Tuning a nanobody against the toxin HicA

The target was the bacterial toxin HicA: MINPLTPRDIVQKLRALGFSGPYPGGNHQYMVKGSLKVRIPNPHHGQTISVGLVNKIIRQAGLTEEEWEKA

The starting binder was this nanobody, numbered sequentially along its chain: QVQLVESGGGLVQAGGSLRLSCAASGFTSSDDMMWWYRQAPGKEREWVAAISARDNTTWYADSVKGRFTISRDNAKNTVYLQMNSLKPEDTAVYYCNVTKLVDDIDLEDYWGQGTQVTVSA

A model of the two together, with the target as the first chain:
């Protein structure tokens, strides 16, 4: 089951899955693994990222829902 | 549509320097990210350095920090990679990449054809 998560939670999951970062650049933060790049939305403190955006991040990271949930 | 042309590769002895260039056309957004990647024989393509088009903030892979410098010339729409203190393990095909943000989170990557860098012992 995919839940809304904060950017910090997303970064922690991606690091556990072998991504490095986050790397800030202007209005964006990126996590990278090999040739994969994932943009992390940068909402204000305490705000979560919607399930819809979390699902897009999972797809950009080349992950299954199962892999994401185990992280 | 973004088109990228790399140049500046070649053969150099260890300890030497090279400067790579990437001329971009069709690139118009300050939200785009520009990257250098490399791929050594038998290895996966890996990122090396990145620069934000908006504010020229830069990042480097740990393996090249202190030796490589990425920069850009906004007037020429050109990105550079200055490579100093080169080592044989830097031998690879170096690729320029532009990453455009499409929609609210989707990314679109554009790649050049690559330029060969060979560092002899």
């Amino acid at each position: 089951m995919i839940n809304p998560l904060t950017p910090r939670d997303i970064v922690q999951k991606l690091r556990a899955l072998g991504f490095s970062g986050p790397y800030p650049g202007g209005n964006h933060q990126y996590m990278v693994k090999g040739s994969l790049k994932v943009r992390i939305p940068n909402p204000h403190h305490g705000q979560t990222i919607s399930v819809g955006l979390v699902n897009k991040i999972i797809r950009q990271a080349g992950l299954t829902e199962e892999e994401w949930e185990k992280a | 549509q973004v088109q990228l042309v790399e140049s500046g590769g070649g053969l150099v002895q260890a300890g030497g320097s090279l400067r790579l260039s990437c001329a971009a056309s069709g690139f118009t957004s300050s939200d785009d990210m520009m990257w250098w990647y490399r791929q050594a024989p038998g290895k996966e393509r890996e990122w090396v350095a990145a620069i934000s088009a908006r504010d020229n903030t830069t990042w480097y892979a740990d393996s090249v920090k202190g030796r490589f410098t990425i920069s850009r010339d906004n007037a020429k729409n050109t990105v550079y990679l200055q490579m100093n203190s080169l080592k044989p393990e830097d031998t690879a095909v170096y690729y320029c990449n532009v990453t455009k943000l499409v929609d609210d989170i989707d990314l679109e990557d554009y790649w050049g054809q690559g330029t060969q860098v060979t560092v002899s012992a």

All structures and outcomes described here were computed rather than measured, so they remain unverified predictions.

The first trial combined S52Q and W59Y in the binder's CDR2. S52 had rested against target G25, while W59 had covered target Y23, P24 and G25 and hydrogen-bonded to the P24 backbone. With these substitutions, predicted affinity fell, and the starting design remained the incumbent, the best so far. No reliable bound arrangement emerged, so there were no new contacts to interpret, and neither substitution could be blamed alone.

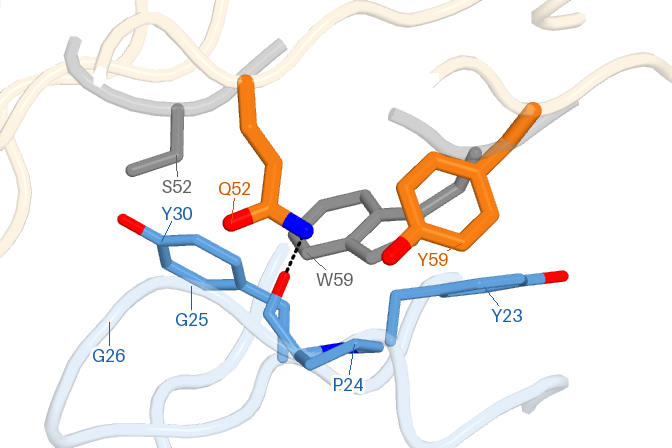
Binder S52Q and W59Y near target Y23, P24 and G25, with old side chains gray, new ones orange and target residues blue. Here and below, any dashes link polar atoms that lie close in one sampled model; only those that persist from model to model count as bonds in the text.

The second trial made L101P in CDR3, where leucine had leaned on target R39. With proline present, the binder's predicted hold tightened, and this design became the incumbent. P101 touched both H28 and R39 of the target. New hydrogen bonds joined the backbones of binder D106 and R45 to target R39 and S35, respectively, although CDR2 lost some contacts. Proline restricts the backbone and may have set the loop in a shape suited to R39.

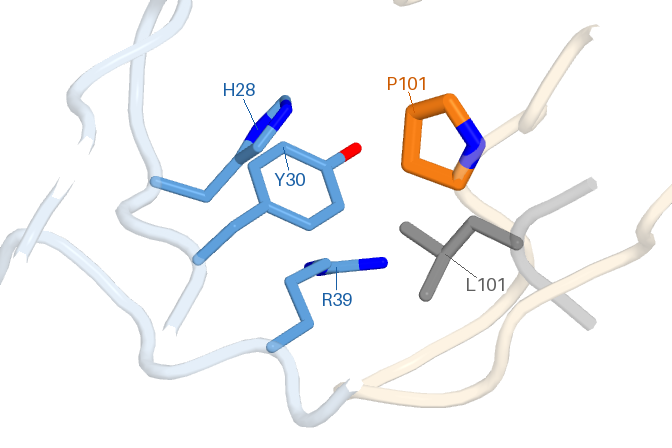
Binder L101P beside target H28, Y30 and R39.

Next came D103G, replacing a CDR3 aspartate that had only grazed target R39. The predicted outcome was a gain of affinity, and the substitution was kept. The G103 backbone hydrogen-bonded to R39, and binder L107 reached target V38. Glycine allows backbone angles that other residues disfavor, which probably mattered more here than a negative charge poorly placed to pair with the arginine.

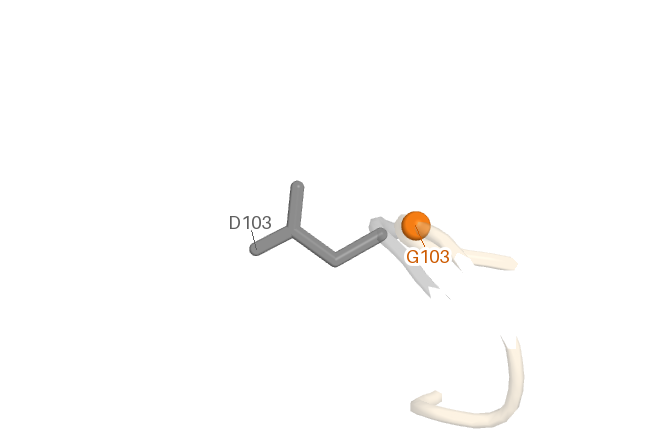
Binder D103G, with no target residue close enough to be drawn.

The fourth trial tested V102S in the same loop, where the valine's backbone had hydrogen-bonded to target R39. The binder bearing serine was predicted to engage HicA about as tightly as the incumbent, so valine stayed. Serine made the same bond, which suggested that the side chain contributed little at this position.

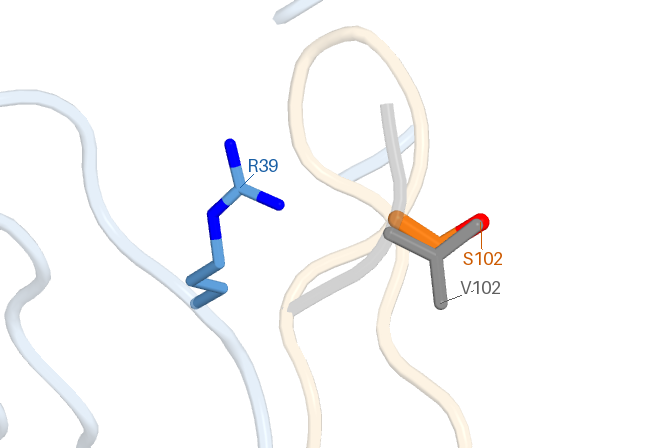
Binder V102S beside target R39.

The fifth trial paired M33V in CDR1 with D109E in CDR3. M33 had lain against target Y23, P24 and Y30, and D109 had touched target K37 and formed a salt bridge with it. Through this pair, computed affinity rose, and both were carried forward. V33 sat against target G25 and Y30, while E109 kept the salt bridge. New hydrogen bonds linked binder Y37, W47 and S52 to target K37, G34 and G26, respectively. A smaller hydrophobic residue and a longer acid may have let the surfaces settle together, but their contributions could not be separated.

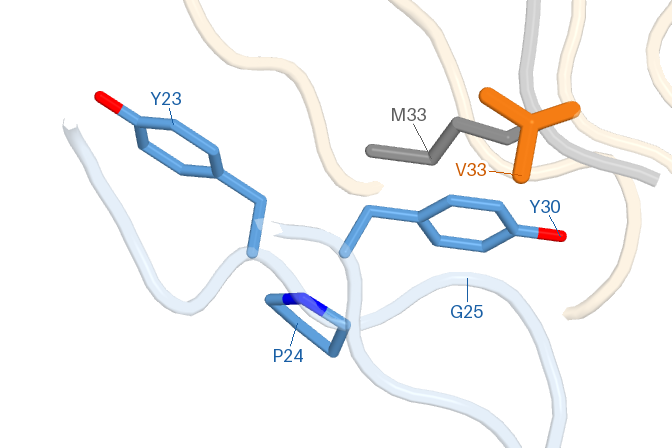
Binder M33V near target Y23, P24, G25 and Y30.

The sixth trial made D106N in CDR3. The aspartate had formed a salt bridge with target K56 and, through its backbone, a hydrogen bond to target R39. With asparagine in place, the modelled hold stayed about the same, and the incumbent stood. N106 kept the backbone bond and hydrogen-bonded to K56, so a neutral polar partner seemed to serve that lysine about as well as a charged one.

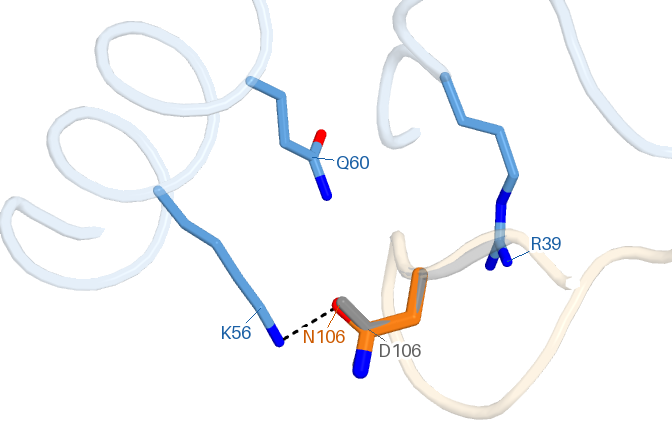
Binder D106N near target R39, K56 and Q60.

In CDR1, D31E lengthened an aspartate that had only brushed target G25, N27, H28 and Y30. The prediction was essentially no change in affinity, and the substitution was not adopted. Glutamate reached N27, resting against it and hydrogen-bonding to both its side chain and backbone. Such bonds replace bonds to water and restrain a flexible side chain, which may have cancelled their benefit.

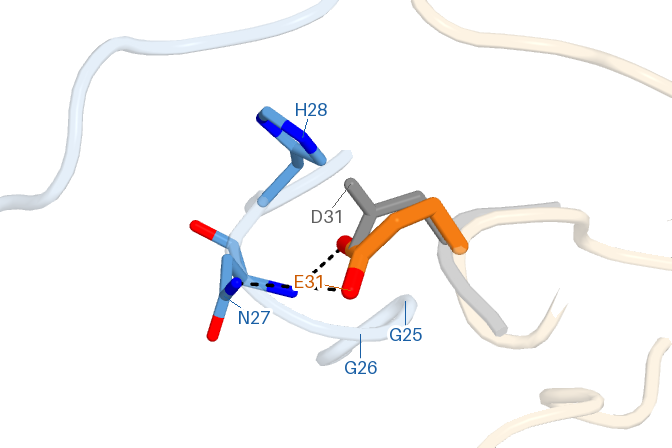
Binder D31E near target G25, G26, N27 and H28.

The eighth trial combined I105P and D106T in CDR3. I105 had nestled against target P41 and the helix residues L53, K56 and I57, while D106 had bonded to target R39 and K56. This variant was predicted to bind less tightly than the incumbent and was dropped. Proline kept L53 and K56 and engaged target Q60 but lost P41 and I57, and threonine made only glancing contact. Neighboring binder D104 also shifted its salt bridge from K56 to R39. Poorer hydrophobic contact, lost polar bonds or both could have been responsible.

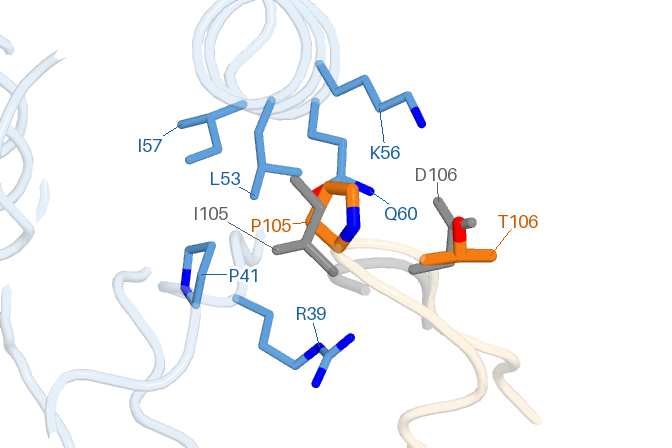
Binder I105P and D106T among target R39, P41, L53, K56, I57 and Q60.

The ninth trial, P101L, put leucine back where proline had been touching target H28 and R39. With this reversal, predicted affinity fell sharply, and proline was retained. Leucine touched only R39, and the backbones of binder G103, D104 and D106 all lost their hydrogen bonds to that arginine. This supported the idea that proline organized the surrounding loop.

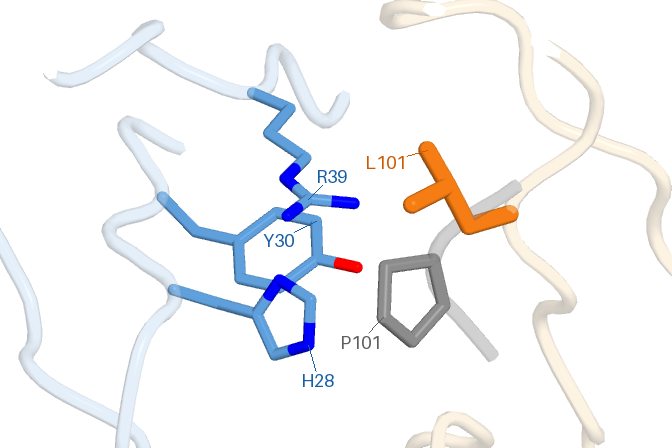
Binder P101L beside target H28, Y30 and R39.

The tenth trial made T57M in CDR2, where threonine had scarcely reached target P24. With methionine present, the expected grip was about unchanged, so threonine stayed. The longer side chain did settle against P24, and binder D31 gained contacts with target N27 and H28, but these additions were perhaps too peripheral to matter.

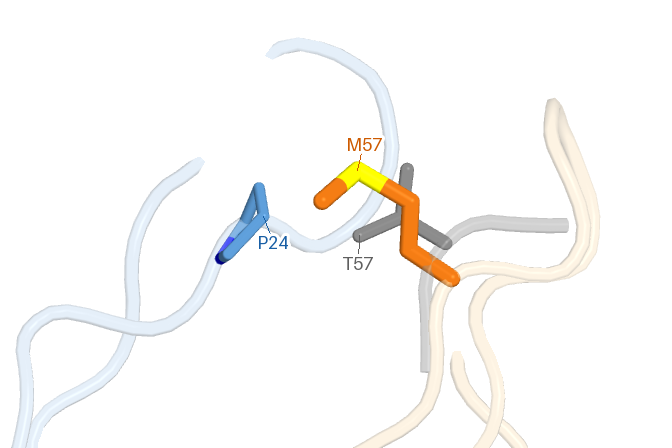
Binder T57M beside target P24.

V102R then placed a positive charge in CDR3, at the valine whose backbone bonded to target R39. The computed result was no real change in affinity, and the incumbent remained. The new arginine lost that bond and only skimmed R39, while binder I105 gained contact with R39. Together with the serine trial, this suggested a tolerant position, possibly because other backbone groups in the loop still held the target's arginine.

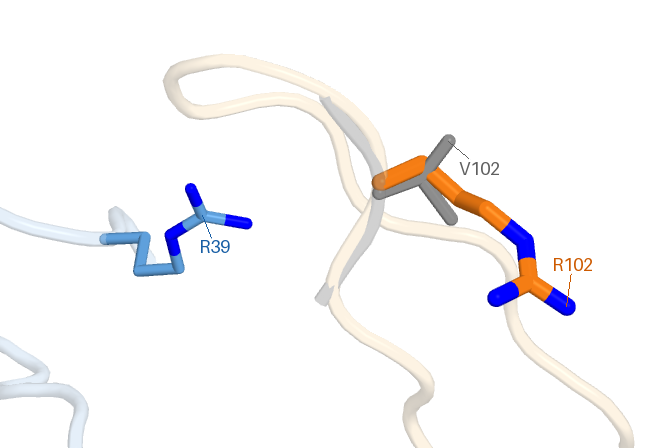
Binder V102R beside target R39.

The twelfth trial made W59D in CDR2, where tryptophan had spanned target Y23, P24 and G25. The binder carrying aspartate was modelled as engaging HicA less tightly than the incumbent and was set aside. D59 touched only Y23, and the hydrogen bonds from binder W47 and S52 to the target backbone disappeared. A small, charged side chain was probably a poor substitute for a broad ring on this uncharged stretch of strand.

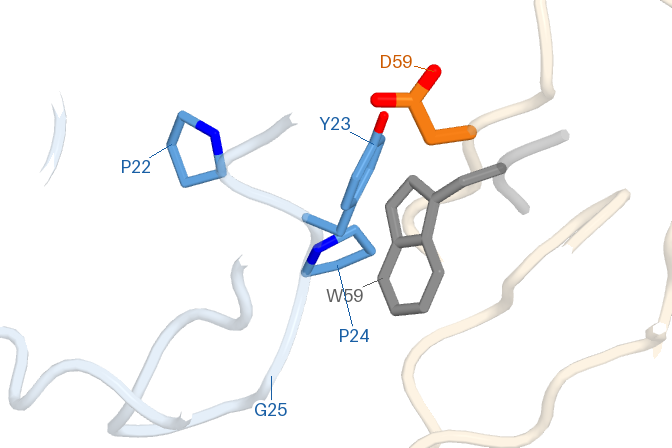
Binder W59D near target P22, Y23, P24 and G25.

Next, I105W enlarged the CDR3 isoleucine that fitted against target P41, L53, K56 and I57. Through this substitution, predicted affinity dropped steeply, and isoleucine stayed. Despite its size, tryptophan reached only L53 and K56, and binder S52, W59 and D104 each lost a contact. The ring was probably too bulky to sit where isoleucine had, and may have disturbed the fit as far away as CDR2.

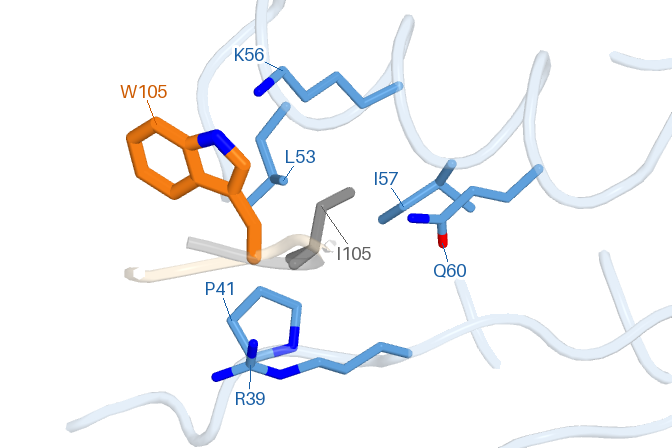
Binder I105W among target P41, L53, K56 and I57.

The fourteenth trial joined V33T with I105E. V33 had touched target G25 and Y30, and I105 had occupied its patch of target P41, L53, K56 and I57. With both substitutions present, the predicted hold loosened, and neither was kept. Threonine made only faint contact with G25 and Y30. Glutamate kept L53 and formed a salt bridge with K56 but gave up P41 and I57. Both put polar groups where nonpolar ones had fitted, a plausible cost that could not be assigned to either alone.

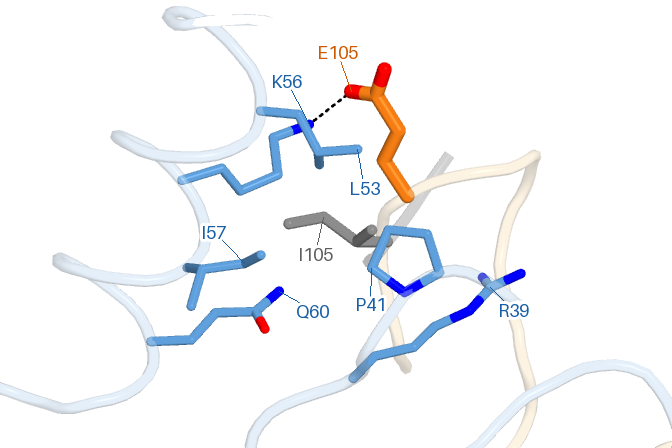
Binder I105E among target P41, L53, K56 and I57.

I105S changed that same isoleucine alone, at its seat between target P41 and the helix. The predicted outcome was a loss of affinity, leaving the incumbent in place. Serine hydrogen-bonded to target K56 but made none of the isoleucine's nonpolar contacts, and binder S52, W59 and D104 again lost contacts. A hydrogen bond apparently could not make up for leaving the hydrophobic patch uncovered.

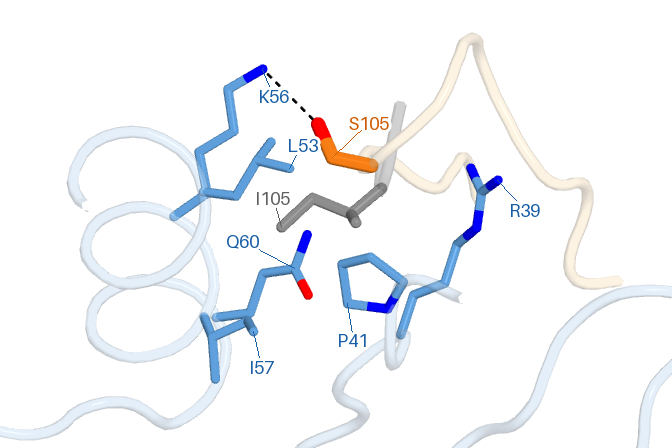
Binder I105S among target P41, L53, K56 and I57.

The sixteenth trial made T28I in CDR1, at a threonine with no lasting contact with HicA. The binder bearing isoleucine was predicted to engage the target more tightly than the incumbent, and replaced it. I28 made no consistent contact either. Elsewhere, binder D31 gained a hydrogen bond to the backbone of target N27, binder I105 reached target R39, and binder W35 lost target Y30. An indirect effect on loop shape was possible, but the contacts did not clearly explain the gain.

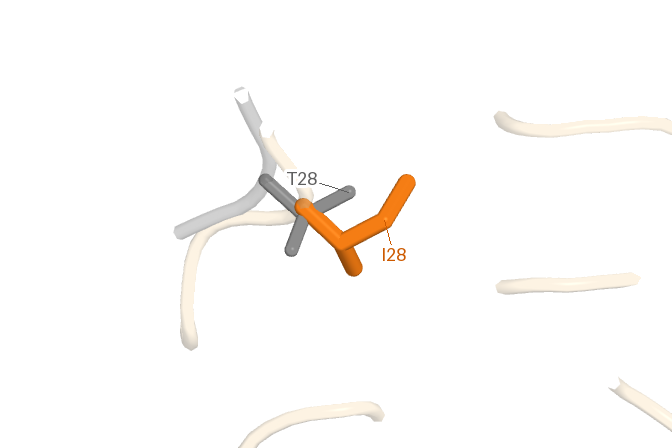
Binder T28I, with no target residue close enough to be drawn.

The best design overall carried T28I, M33V, L101P, D103G and D109E. It was predicted to bind far better than the starting nanobody, with a confidently modelled interface.

Its sequence was: QVQLVESGGGLVQAGGSLRLSCAASGFISSDDVMWWYRQAPGKEREWVAAISARDNTTWYADSVKGRFTISRDNAKNTVYLQMNSLKPEDTAVYYCNVTKPVGDIDLEEYWGQGTQVTVSA

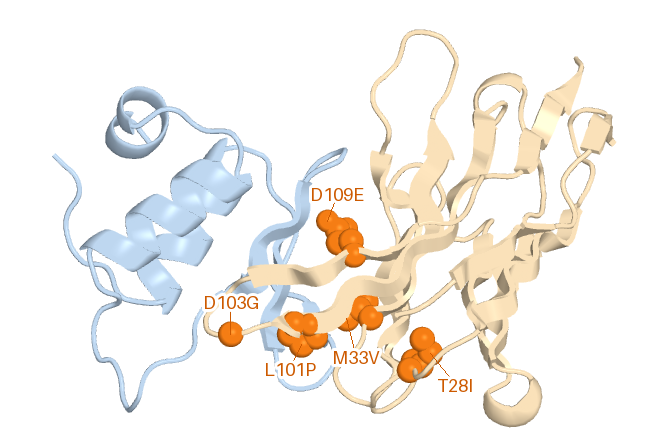
The final complex, with the target pale blue, the binder pale orange and side chains that differ from the start as orange spheres.

Against HicA, the predictions favored a CDR3 that presented its backbone to target R39, with proline at binder position 101, glycine at 103, and hydrogen bonds from 103, 104 and 106. They also favored a medium-sized, branched hydrophobic residue, I105, against target P41, L53 and I57, and a broad aromatic one, W59, across target Y23 to G25. Compact V33 on target Y30 and acidic E109 on target K37 were favored as a pair. Binder W35, Y37, N97, T99 and L107 also surrounded K37, and binder W47 lay against target Y23, V32 and G34, though none of these was varied.

Binder positions 31, 57, 102 and 106 tolerated the single substitutions tried, with no predicted benefit even when contacts were added. The changes the predictions most disfavored were a return to leucine at 101 and a bulky ring at 105, followed by trading the nonpolar contacts at 59 or 105 for small polar or charged side chains.